Walk-through of a minibinder against a DUF4442 domain-containing protein

The target is a bacterial DUF4442 domain-containing protein.

Target sequence: MKVHLMPEHRNKNDIQRRWDALNKIPFGKRIFDLMIKLYIPYTGSMSAHVQELRPGYAKVCLRDRRKVRNHLNSVHAVALANLAEYTGNLALVCGMPEDARFIVKNISIDYLKKARGTLTGECQAPIVSNNQKQEFSVYVTIKDSEGDVVVNGKLLTLIGPIKTDSR
Starting binder: NDWFDFRPFSEEELEEVKAEFEKIFAEFAKAIRDLKDSDDDDDSSSKKLKKLMKDFLKARRFFEDFLADVERRRR

Here is the predicted structure of the unmutated complex.
């Protein structure tokens, strides 16, 4: 049985294709955000908006809304961690082979400034050339509208082959 | 943590996404109607309308294909 011919394998690489089809159409980025909600095990409360997506690169914004604020009128630390993970995972997955999967083993977040206003996560992730078991550190920066870094994030990510049916 | 495992979603999640999508298509259709109702008759306006209608059809087909894939994965 050939793993890279299975539909599930092809579907994991469809994220970039869907972005490329939609991102220049009116309302297309909003349609993309809706579609990704159904493919990612995500609480959905953050309402992040993908701005740019290329193999190994993602740019994602988060509006400063009441539901993501803490009691000090700043964006919640958990929302910032979620933005970092989402941005980093998108950048990585779009730069991975179709027969590879990944698991985030650890998330490390440095909170450098109180986060207010629209926030932008940005990530340049490694381009993964094969599905061999390997580990990468994926770094994400979150900036505020003034251009100041509010978060540096690190995702310790394990890459491996997509598991085939045990039959 | 299999973040991109593309696992099945709940009926509630699917219903919410369909409802939000219909809102987007209503906005898209309104943009087309507003352009049709403009007084501008030149070739530039005609090209913009054709482009917007083509984009509308492309987006709708894309979403319909997406829903078919989603239903296939649930089965």

Every structure and every effect described here is computed by a structural model, not measured; treat them as likely but unverified.

1. The first candidate carries Trp3Thr + Ala59Tyr. In the incumbent, for now the starting binder, Trp3 lies in the N-terminal loop against the target's Ile40, Tyr86, Asn89 and Phe102. Ala59, on the second helix, only grazes the target's Ile25 and Ile31. The predicted affinity of the Trp3Thr + Ala59Tyr variant, set against the incumbent, comes out far behind, so the incumbent stays. The model settles on no reliable placement for either new side chain. One possible reason is that Thr3, small and partly polar, cannot replace the broad aromatic surface of Trp3.

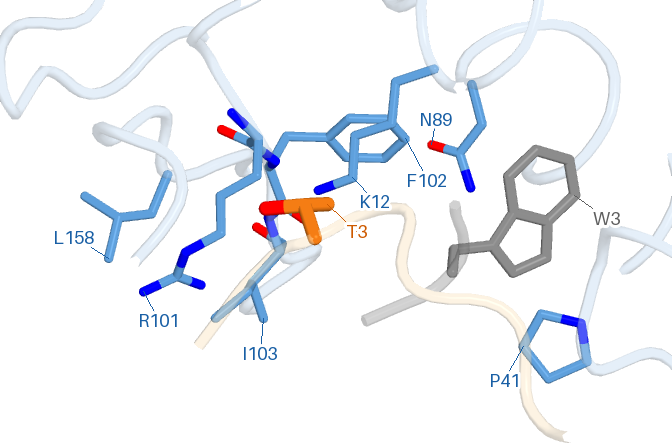
Trp3Thr, with the old side chain in gray, the new one in orange and target residues including Asn89 and Phe102 in blue; the variant is laid onto the earlier design's pose. Here and below, any dashes link polar atoms that lie close in one sampled model; the text counts only contacts that most of the models share.

2. The next candidate combines Asp2Trp + Ala59Met. Asp2, in the binder's N-terminal loop, forms a salt bridge with the target's Arg101, while Ala59 makes only its light contact with Ile25 and Ile31. With Asp2Trp + Ala59Met, the binder likely ranks below the incumbent, which is kept. Trp2 now lies against the target's Arg101, Phe102 and Ile103, and Met59 reaches Ile31, but the binder's Leu52 loses its contact with Pro26. These contacts do not clearly explain the drop.

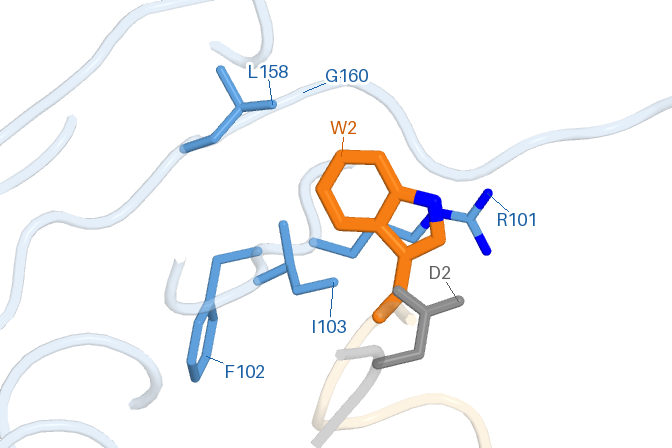
Asp2Trp beside the target's Arg101, Phe102 and Ile103.

3. This candidate makes Phe4Gly + Phe6Leu, both in the N-terminal loop. Phe4 touches the target's Ile15, Ile40, Val93 and Phe102; Phe6 rests on Tyr39. Despite Phe4Gly + Phe6Leu, the modelled interaction is essentially undisturbed, and the incumbent stays. Gly4 has only a faint contact with Val93, while Leu6 still covers Tyr39. Elsewhere, the binder's Trp3 picks up Val93, and the side chain of Arg7 hydrogen-bonds to the backbone of the target's Lys37. These gains may offset what Phe4 gave up.

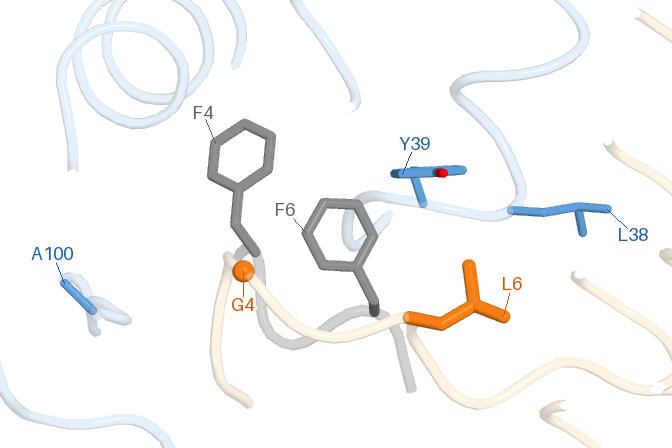
Phe4Gly + Phe6Leu near the target's Leu38, Tyr39 and Ala100, with the old binder laid onto the new pose.

4. Three substitutions come together here: Phe9Pro + Phe62Lys + Phe66Ile. Phe9, in the loop, rests on the target's Leu38. On the second helix, Phe62 covers Arg18, Ala21, Leu22 and Met35, and Phe66 covers Met35 and Leu38. The predicted affinity of this variant, set against the incumbent, comes out far behind, and nothing is carried forward. The model cannot place the three new residues reliably. A likely contributor is Lys62, which would bring a positive charge to a largely greasy patch that already holds the positive Arg18.

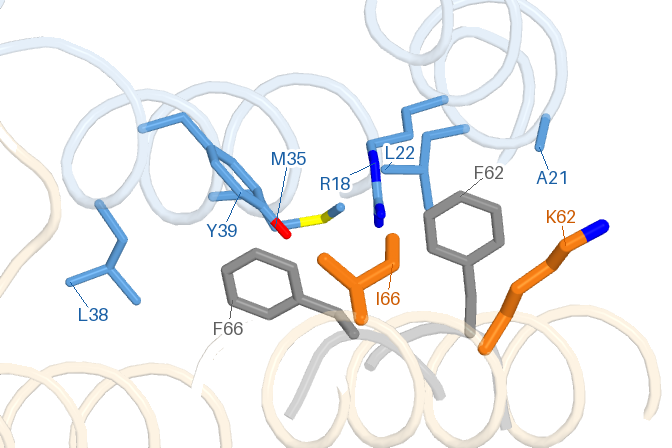
Phe62Lys + Phe66Ile by the target's Arg18, Leu22, Met35 and Leu38, with the variant laid onto the earlier design's pose.

5. The candidate now is Asn1Leu + Glu13Thr + Phe25Tyr. Asn1, at the start of the loop, hydrogen-bonds to the target's Glu85. Glu13 and Phe25, both on the first helix, make slight contacts with Leu38 and Ile31 respectively. With these substitutions, the binder likely ranks below the incumbent, which remains. Leu1 and Tyr25 hold no lasting contact with the target, and Thr13 still only brushes Leu38. Some helix contacts appear, but the salt bridge between the binder's Asp69 and the target's Arg18 disappears, and that lost charge pairing may be part of the cost.

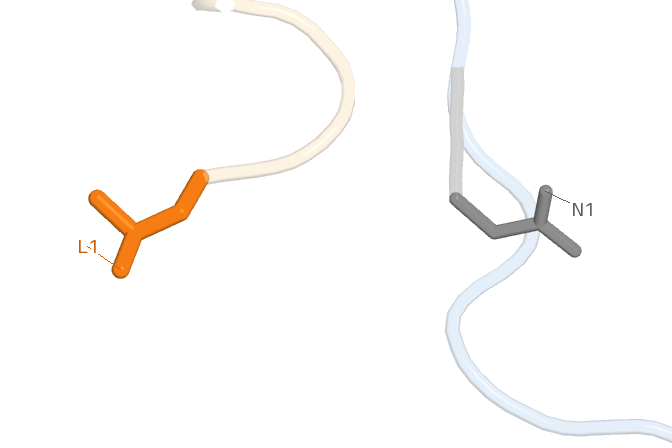
Asn1Leu, with the old binder laid onto the new pose and no target residue close enough to be drawn.

6. Next comes Phe6Leu + Val17Ala + Glu27Met. Phe6 sits on the target's Tyr39 and Val17, on the first helix, on Leu38. Glu27, further along that helix, lies against Phe27 and forms a salt bridge with Arg30. Due to Phe6Leu + Val17Ala + Glu27Met, the interaction is predicted to be badly undermined, so the incumbent holds. Leu6 and Ala17 keep their neighbors, and Met27 still touches Phe27. What vanishes is the charge pair with Arg30, a plausible reason for the fall, since Met carries no charge.

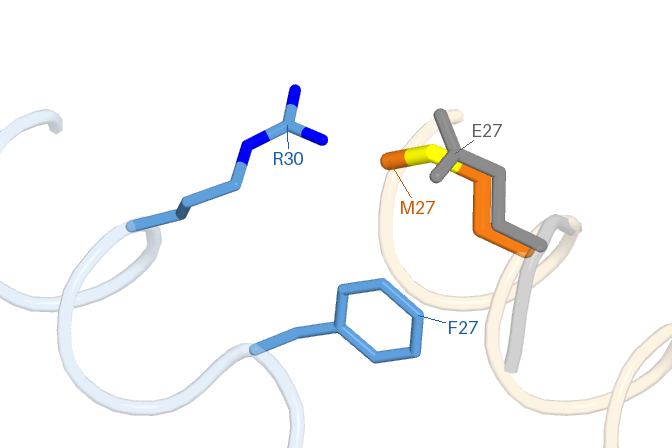
Glu27Met beside the target's Phe27 and Arg30.

7. Here the first helix takes Glu13Ser + Leu14Asn + Glu20Tyr. Glu13 and Leu14 touch the target's Leu38 only lightly; Glu20 lies on Leu34 and forms a salt bridge with Lys37. The predicted affinity of the variant, set against the incumbent, comes out far behind, and the incumbent stays. None of the new side chains has a placement the model trusts. Tyr20 has no negative charge to offer Lys37, which may contribute, though the three effects cannot be separated.

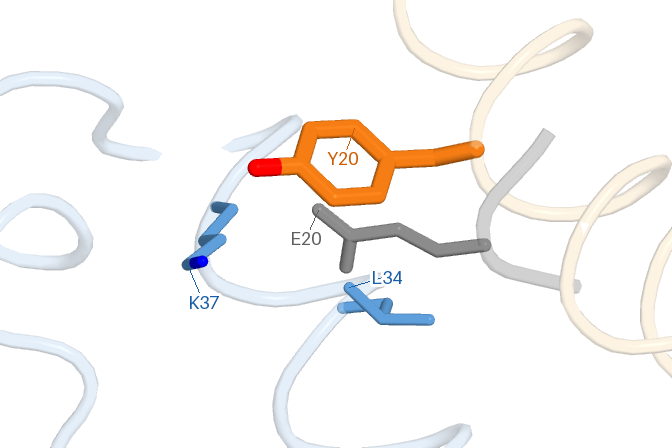
Glu20Tyr near the target's Leu34 and Lys37.

8. This candidate pairs Phe6Trp + Glu27Met. Phe6 again starts on the target's Tyr39, and Glu27 on Phe27 with its salt bridge to Arg30. With Phe6Trp + Glu27Met, the binder likely ranks far below the incumbent, which is retained. Trp6 still covers Tyr39 and Met27 still touches Phe27, but the pairing with Arg30 is gone, and so is the one between the binder's Asp2 and Arg101. Lost charge pairing is again a reasonable suspect.

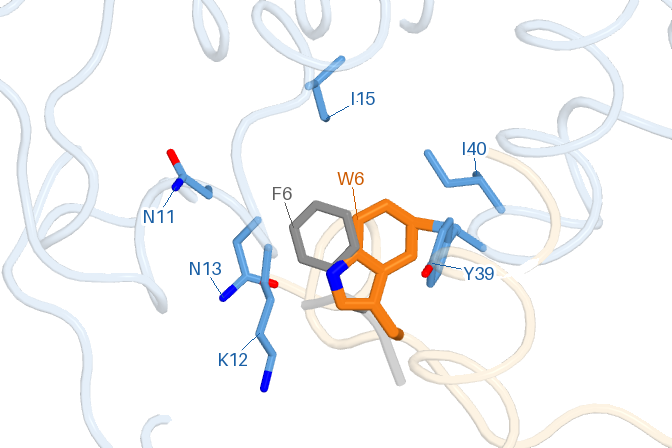
Phe6Trp among target residues including Ile15, Tyr39 and Ile40.

9. The substitutions are Ile24Tyr + Asp55Leu + Phe62Thr. Ile24, on the first helix, nestles against the target's Phe27, Arg30, Ile31 and Leu34. Asp55, on the second, touches Ile25 and Pro26, while Phe62 covers Arg18, Ala21, Leu22 and Met35. Due to this set, the interaction is predicted to be severely undermined, and the incumbent stays. Tyr24 keeps the contacts of Ile24, Leu55 keeps Ile25, and Thr62 keeps only Leu22. Thr62 may be a poor fit because its polar hydroxyl faces a mostly greasy surface, but the trio cannot be untangled.

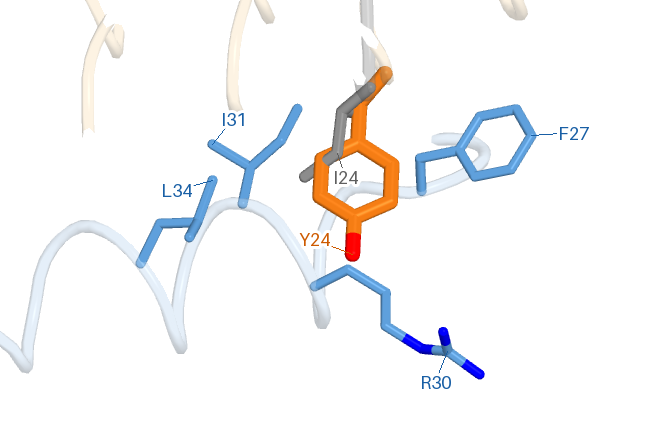
Ile24Tyr against the target's Phe27, Arg30, Ile31 and Leu34.

10. Two neighboring loop residues lose their side chains in Trp3Gly + Phe4Gly. Trp3 covers the target's Ile40, Tyr86, Asn89 and Phe102; Phe4 covers Ile15, Ile40, Val93 and Phe102. The predicted affinity of the Trp3Gly + Phe4Gly variant, set against the incumbent, comes out even, so the incumbent is kept. Gly3 has a faint touch on Val93 and Gly4 nothing lasting. The binder also shifts in its modelled position, and Asp2 lets go of Arg101. The contacts do not explain why so much can be lost at so little cost.

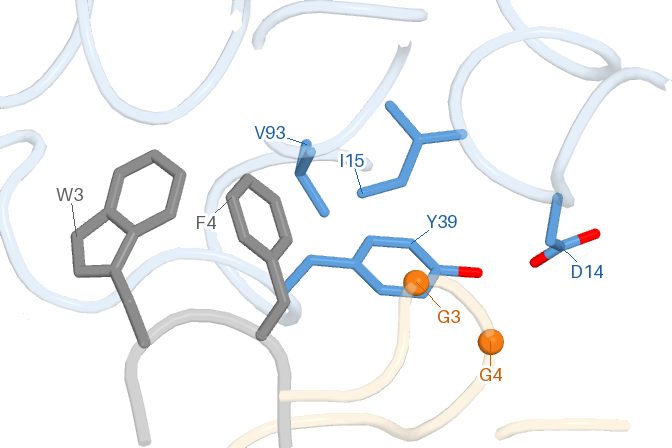
Trp3Gly + Phe4Gly near the target's Ile15, Tyr39 and Val93, with the old binder laid onto the new pose.

11. The next candidate is Phe4Tyr + Phe66His. Phe4 has its loop contacts with the target's Ile15, Ile40, Val93 and Phe102, and Phe66, on the second helix, lies on Met35 and Leu38. With Phe4Tyr + Phe66His, the binder likely ranks below the incumbent, which stays in place. Tyr4 keeps only Val93. His66 touches Arg18, Met35 and Tyr39 and hydrogen-bonds to Tyr39, but leaves Leu38. A more polar ring may simply suit this greasy stretch less well than Phe.

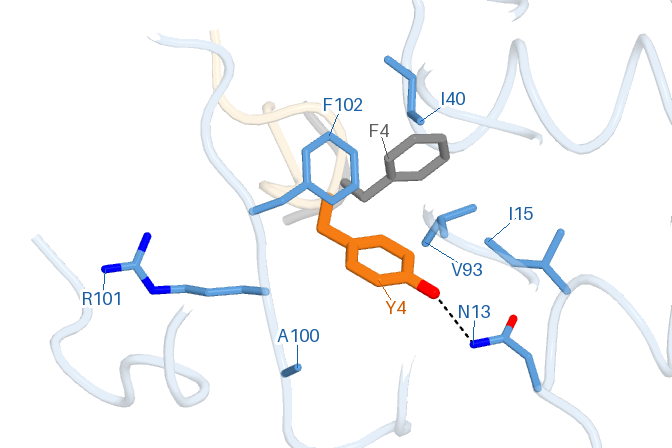
Phe4Tyr among target residues including Ile15, Ile40, Val93 and Phe102.

12. Here the set is Trp3Met + Asp5Trp + Glu27Ile. Trp3 covers the target's Ile40, Tyr86, Asn89 and Phe102; Asp5, in the same loop, has no lasting contact; Glu27 touches Phe27 and pairs with Arg30. Due to these substitutions, the interaction is predicted to be undermined, and the incumbent remains. The binder shifts, with Met3 on Ile15, Trp5 on Ile40 and Val93, and Ile27 still on Phe27. Glu20 now pairs with Arg30, but Ile27 cannot, and the loss of that charge may matter.

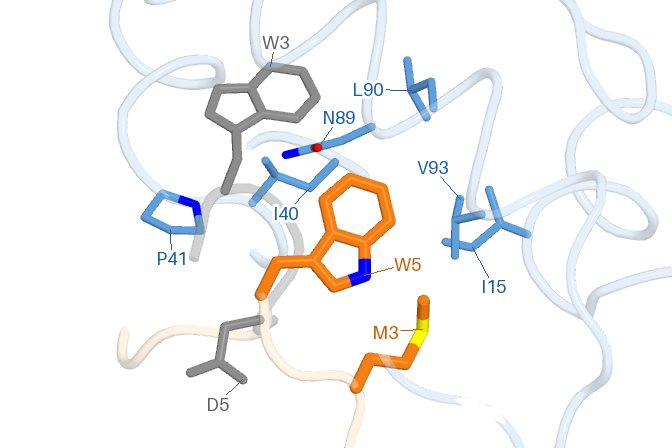
Trp3Met + Asp5Trp near the target's Ile15, Ile40, Asn89 and Val93, with the old binder laid onto the new pose.

13. This candidate carries Phe9Leu + Leu14Ile. Phe9 rests on the target's Leu38, which Leu14, at the start of the first helix, just grazes. The predicted affinity of the Phe9Leu + Leu14Ile variant, set against the incumbent, comes out behind, and neither change is kept. Leu9 still covers Leu38, while Ile14 has no stable partner. Away from the substitutions, Asp2 loses Arg101 and Asp69 loses Arg18; these missing salt bridges could account for some of the decline.

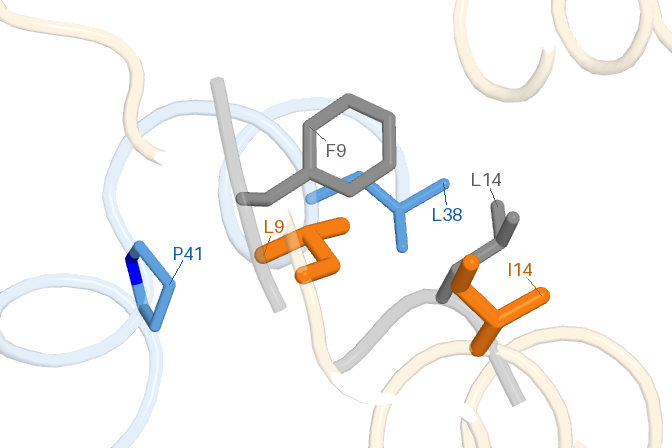
Phe9Leu + Leu14Ile by the target's Leu38 and Pro41.

14. Three substitutions meet in Asp2Trp + Trp3Gly + Phe62Val. Asp2 pairs with the target's Arg101, Trp3 covers Ile40, Tyr86, Asn89 and Phe102, and Phe62 covers Arg18, Ala21, Leu22 and Met35. With Asp2Trp + Trp3Gly + Phe62Val, the binder likely ranks above the incumbent, so all three are carried forward into a new incumbent. Trp2 lies on Phe102, Gly3 touches nothing lasting, and Val62 keeps Leu22. Trp2 may take over part of the aromatic role that Trp3 had, but the credit belongs to the set.

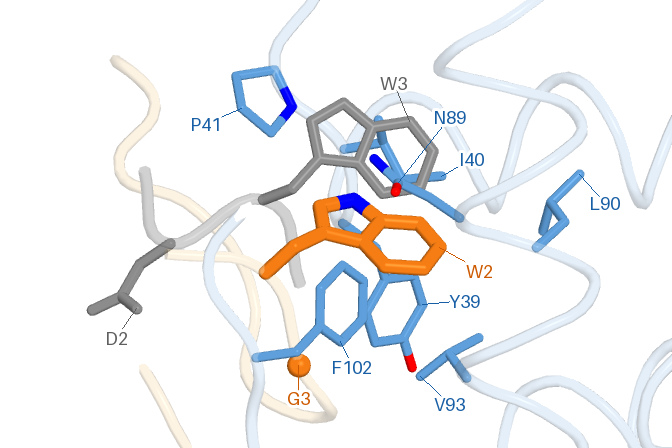
Asp2Trp + Trp3Gly near the target's Tyr39, Ile40, Asn89 and Phe102.

15. Against this new incumbent comes Glu27Arg + Ala31Glu + Arg73Pro. Glu27 touches the target's Phe27 and pairs with Arg30, Ala31 grazes Phe27, and Arg73, far along the second helix, pairs with Asp14. Due to the three substitutions, the interaction is predicted to be undermined, and the incumbent holds. The binder shifts; Arg27 still touches Phe27, while Glu31 and Pro73 find no lasting partner. Arg27 now sets a positive charge close to the positive Arg30, a likely source of repulsion.

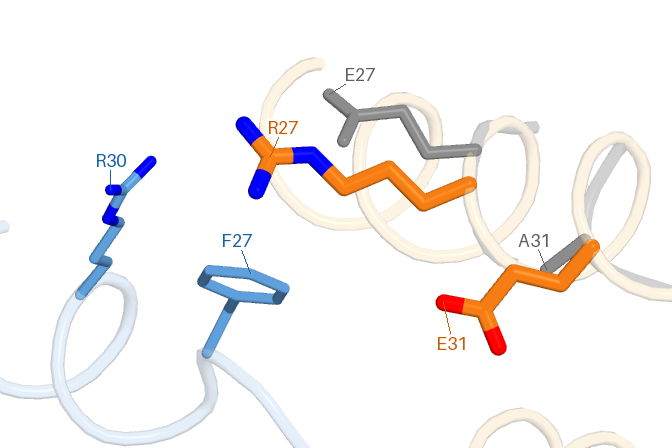
Glu27Arg + Ala31Glu near the target's Phe27 and Arg30, with the old binder laid onto the new pose.

16. The candidate is Phe6Tyr + Ile24Phe. Phe6 now lies on the target's Leu38 and Tyr39, and Ile24 on Phe27, Arg30 and Ile31. The predicted affinity of the Phe6Tyr + Ile24Phe variant, set against the incumbent, comes out far behind, so neither is adopted. Tyr6 keeps Tyr39 but not Leu38; Phe24 trades Phe27 for Leu34. The changes in contact look too modest to explain so large a drop.

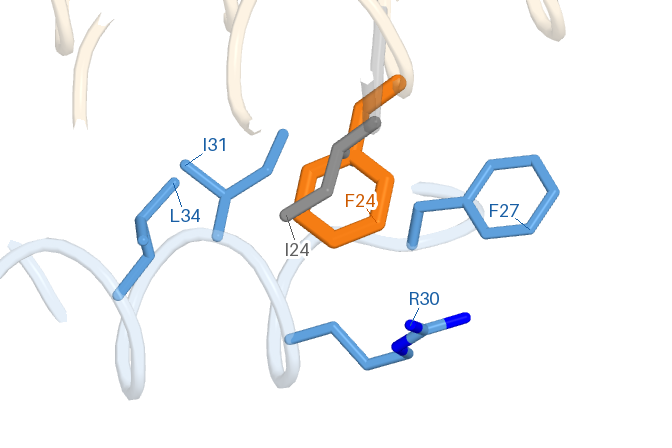
Ile24Phe against the target's Phe27, Arg30, Ile31 and Leu34.

17. Two first-helix side chains are trimmed in Val17Ala + Phe25Leu. Val17 rests on the target's Leu34 and Leu38, and Phe25 on Ile31. With Val17Ala + Phe25Leu, the binder likely ranks alongside the incumbent, which is kept. Ala17 still touches both leucines. Leu25 loses its hold, but the binder's Phe63 moves onto Ile31, which may compensate for the missing greasy contact.

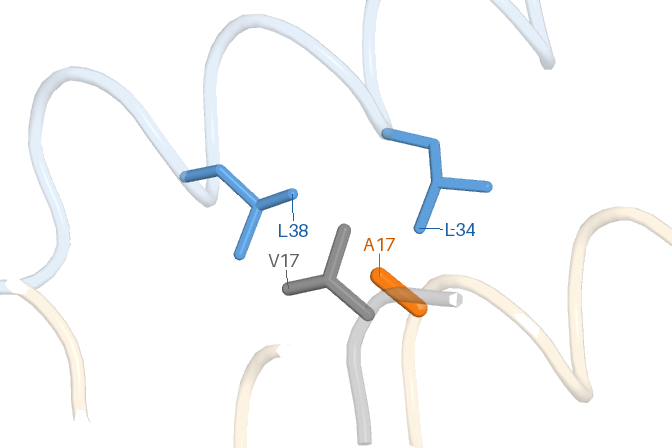
Val17Ala by the target's Leu34 and Leu38.

18. The candidate is Phe4Gly + Ala59Met. In the incumbent, Phe4 touches only the target's Val93, and Ala59 makes weak contact with Leu22, Ile25 and Ile31. Due to Phe4Gly + Ala59Met, the interaction is predicted to be reinforced, and both substitutions are carried forward. Gly4 makes only light contacts, Trp2 gains Ile15, and Met59 lies on Phe27 and Ile31. The longer, greasy Met side chain probably suits those two neighbors better than Ala, though the pair was tested together.

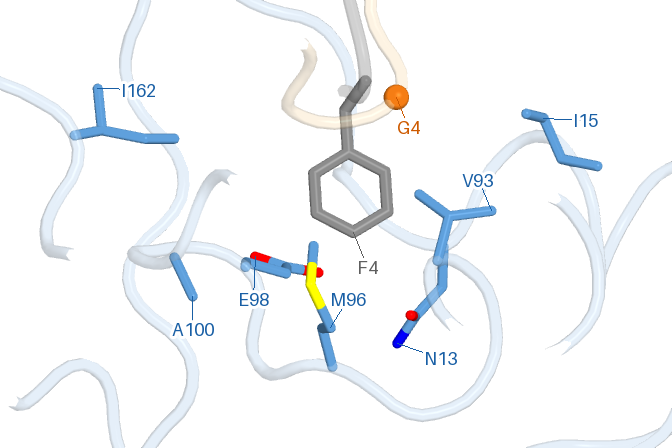
Phe4Gly near target residues including Ile15, Val93 and Ala100.

This last candidate is the best design overall, and it is predicted to bind far better than the starting binder. It differs by Asp2Trp + Trp3Gly + Phe4Gly + Ala59Met + Phe62Val.

Final binder: NWGGDFRPFSEEELEEVKAEFEKIFAEFAKAIRDLKDSDDDDDSSSKKLKKLMKDFLKMRRVFEDFLADVERRRR

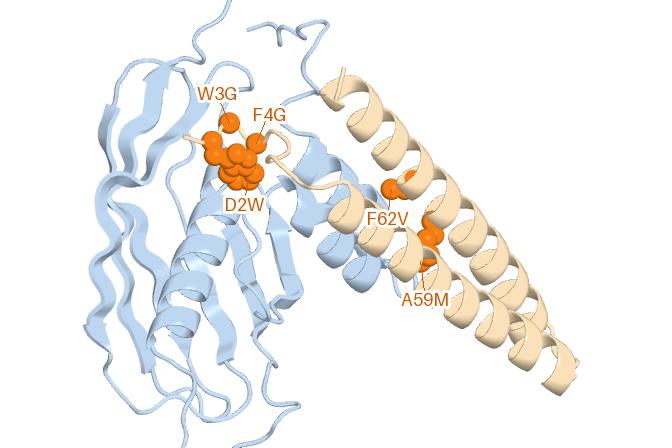
The whole final complex, with the target in pale blue, the binder in pale orange and the side chains that differ from the start as orange spheres.

What does this target want from a binder? The predictions favor greasy side chains over its hydrophobic surface, with charges placed where they meet an opposite charge.

In the loop, they favor one well-placed aromatic residue, Trp2, which in the final model touches the target's Ile15, Tyr39, Ile40, Val93 and Phe102. Trp2 fared poorly alongside Trp3 and Met59 but well once residue 3 was Gly, so its value seems to depend on its surroundings. Gly is well tolerated at 3 and 4. Phe is the safer choice at 6 and 9, near Leu38 and Tyr39: Leu6 was harmless in one combination, but Trp6, Tyr6, Pro9 and Leu9 appeared only in losing sets.

On the first helix, Ile24 is best left alone, since both aromatic replacements came with large predicted losses. Glu27 should stay negative to face Arg30: Met, Ile and Arg all fell behind, though always with other substitutions. Ala is acceptable at 17 in at least one setting.

On the second helix, position 62 favors a nonpolar side chain such as Val near Ala21 and Leu22, and not Lys or Thr. Phe66 looks preferable to Ile or His beside Met35 and Leu38. Met59 is promising over Phe27 and Ile31, but it too depends on context, and Tyr59 appeared in a clear loser. Asp69 is worth keeping for its pairing with Arg18.

Above all, avoid positive charge near Arg18 or Arg30 and polar groups against the greasy helices. Because most substitutions were tested in groups, these remain leanings, not rules.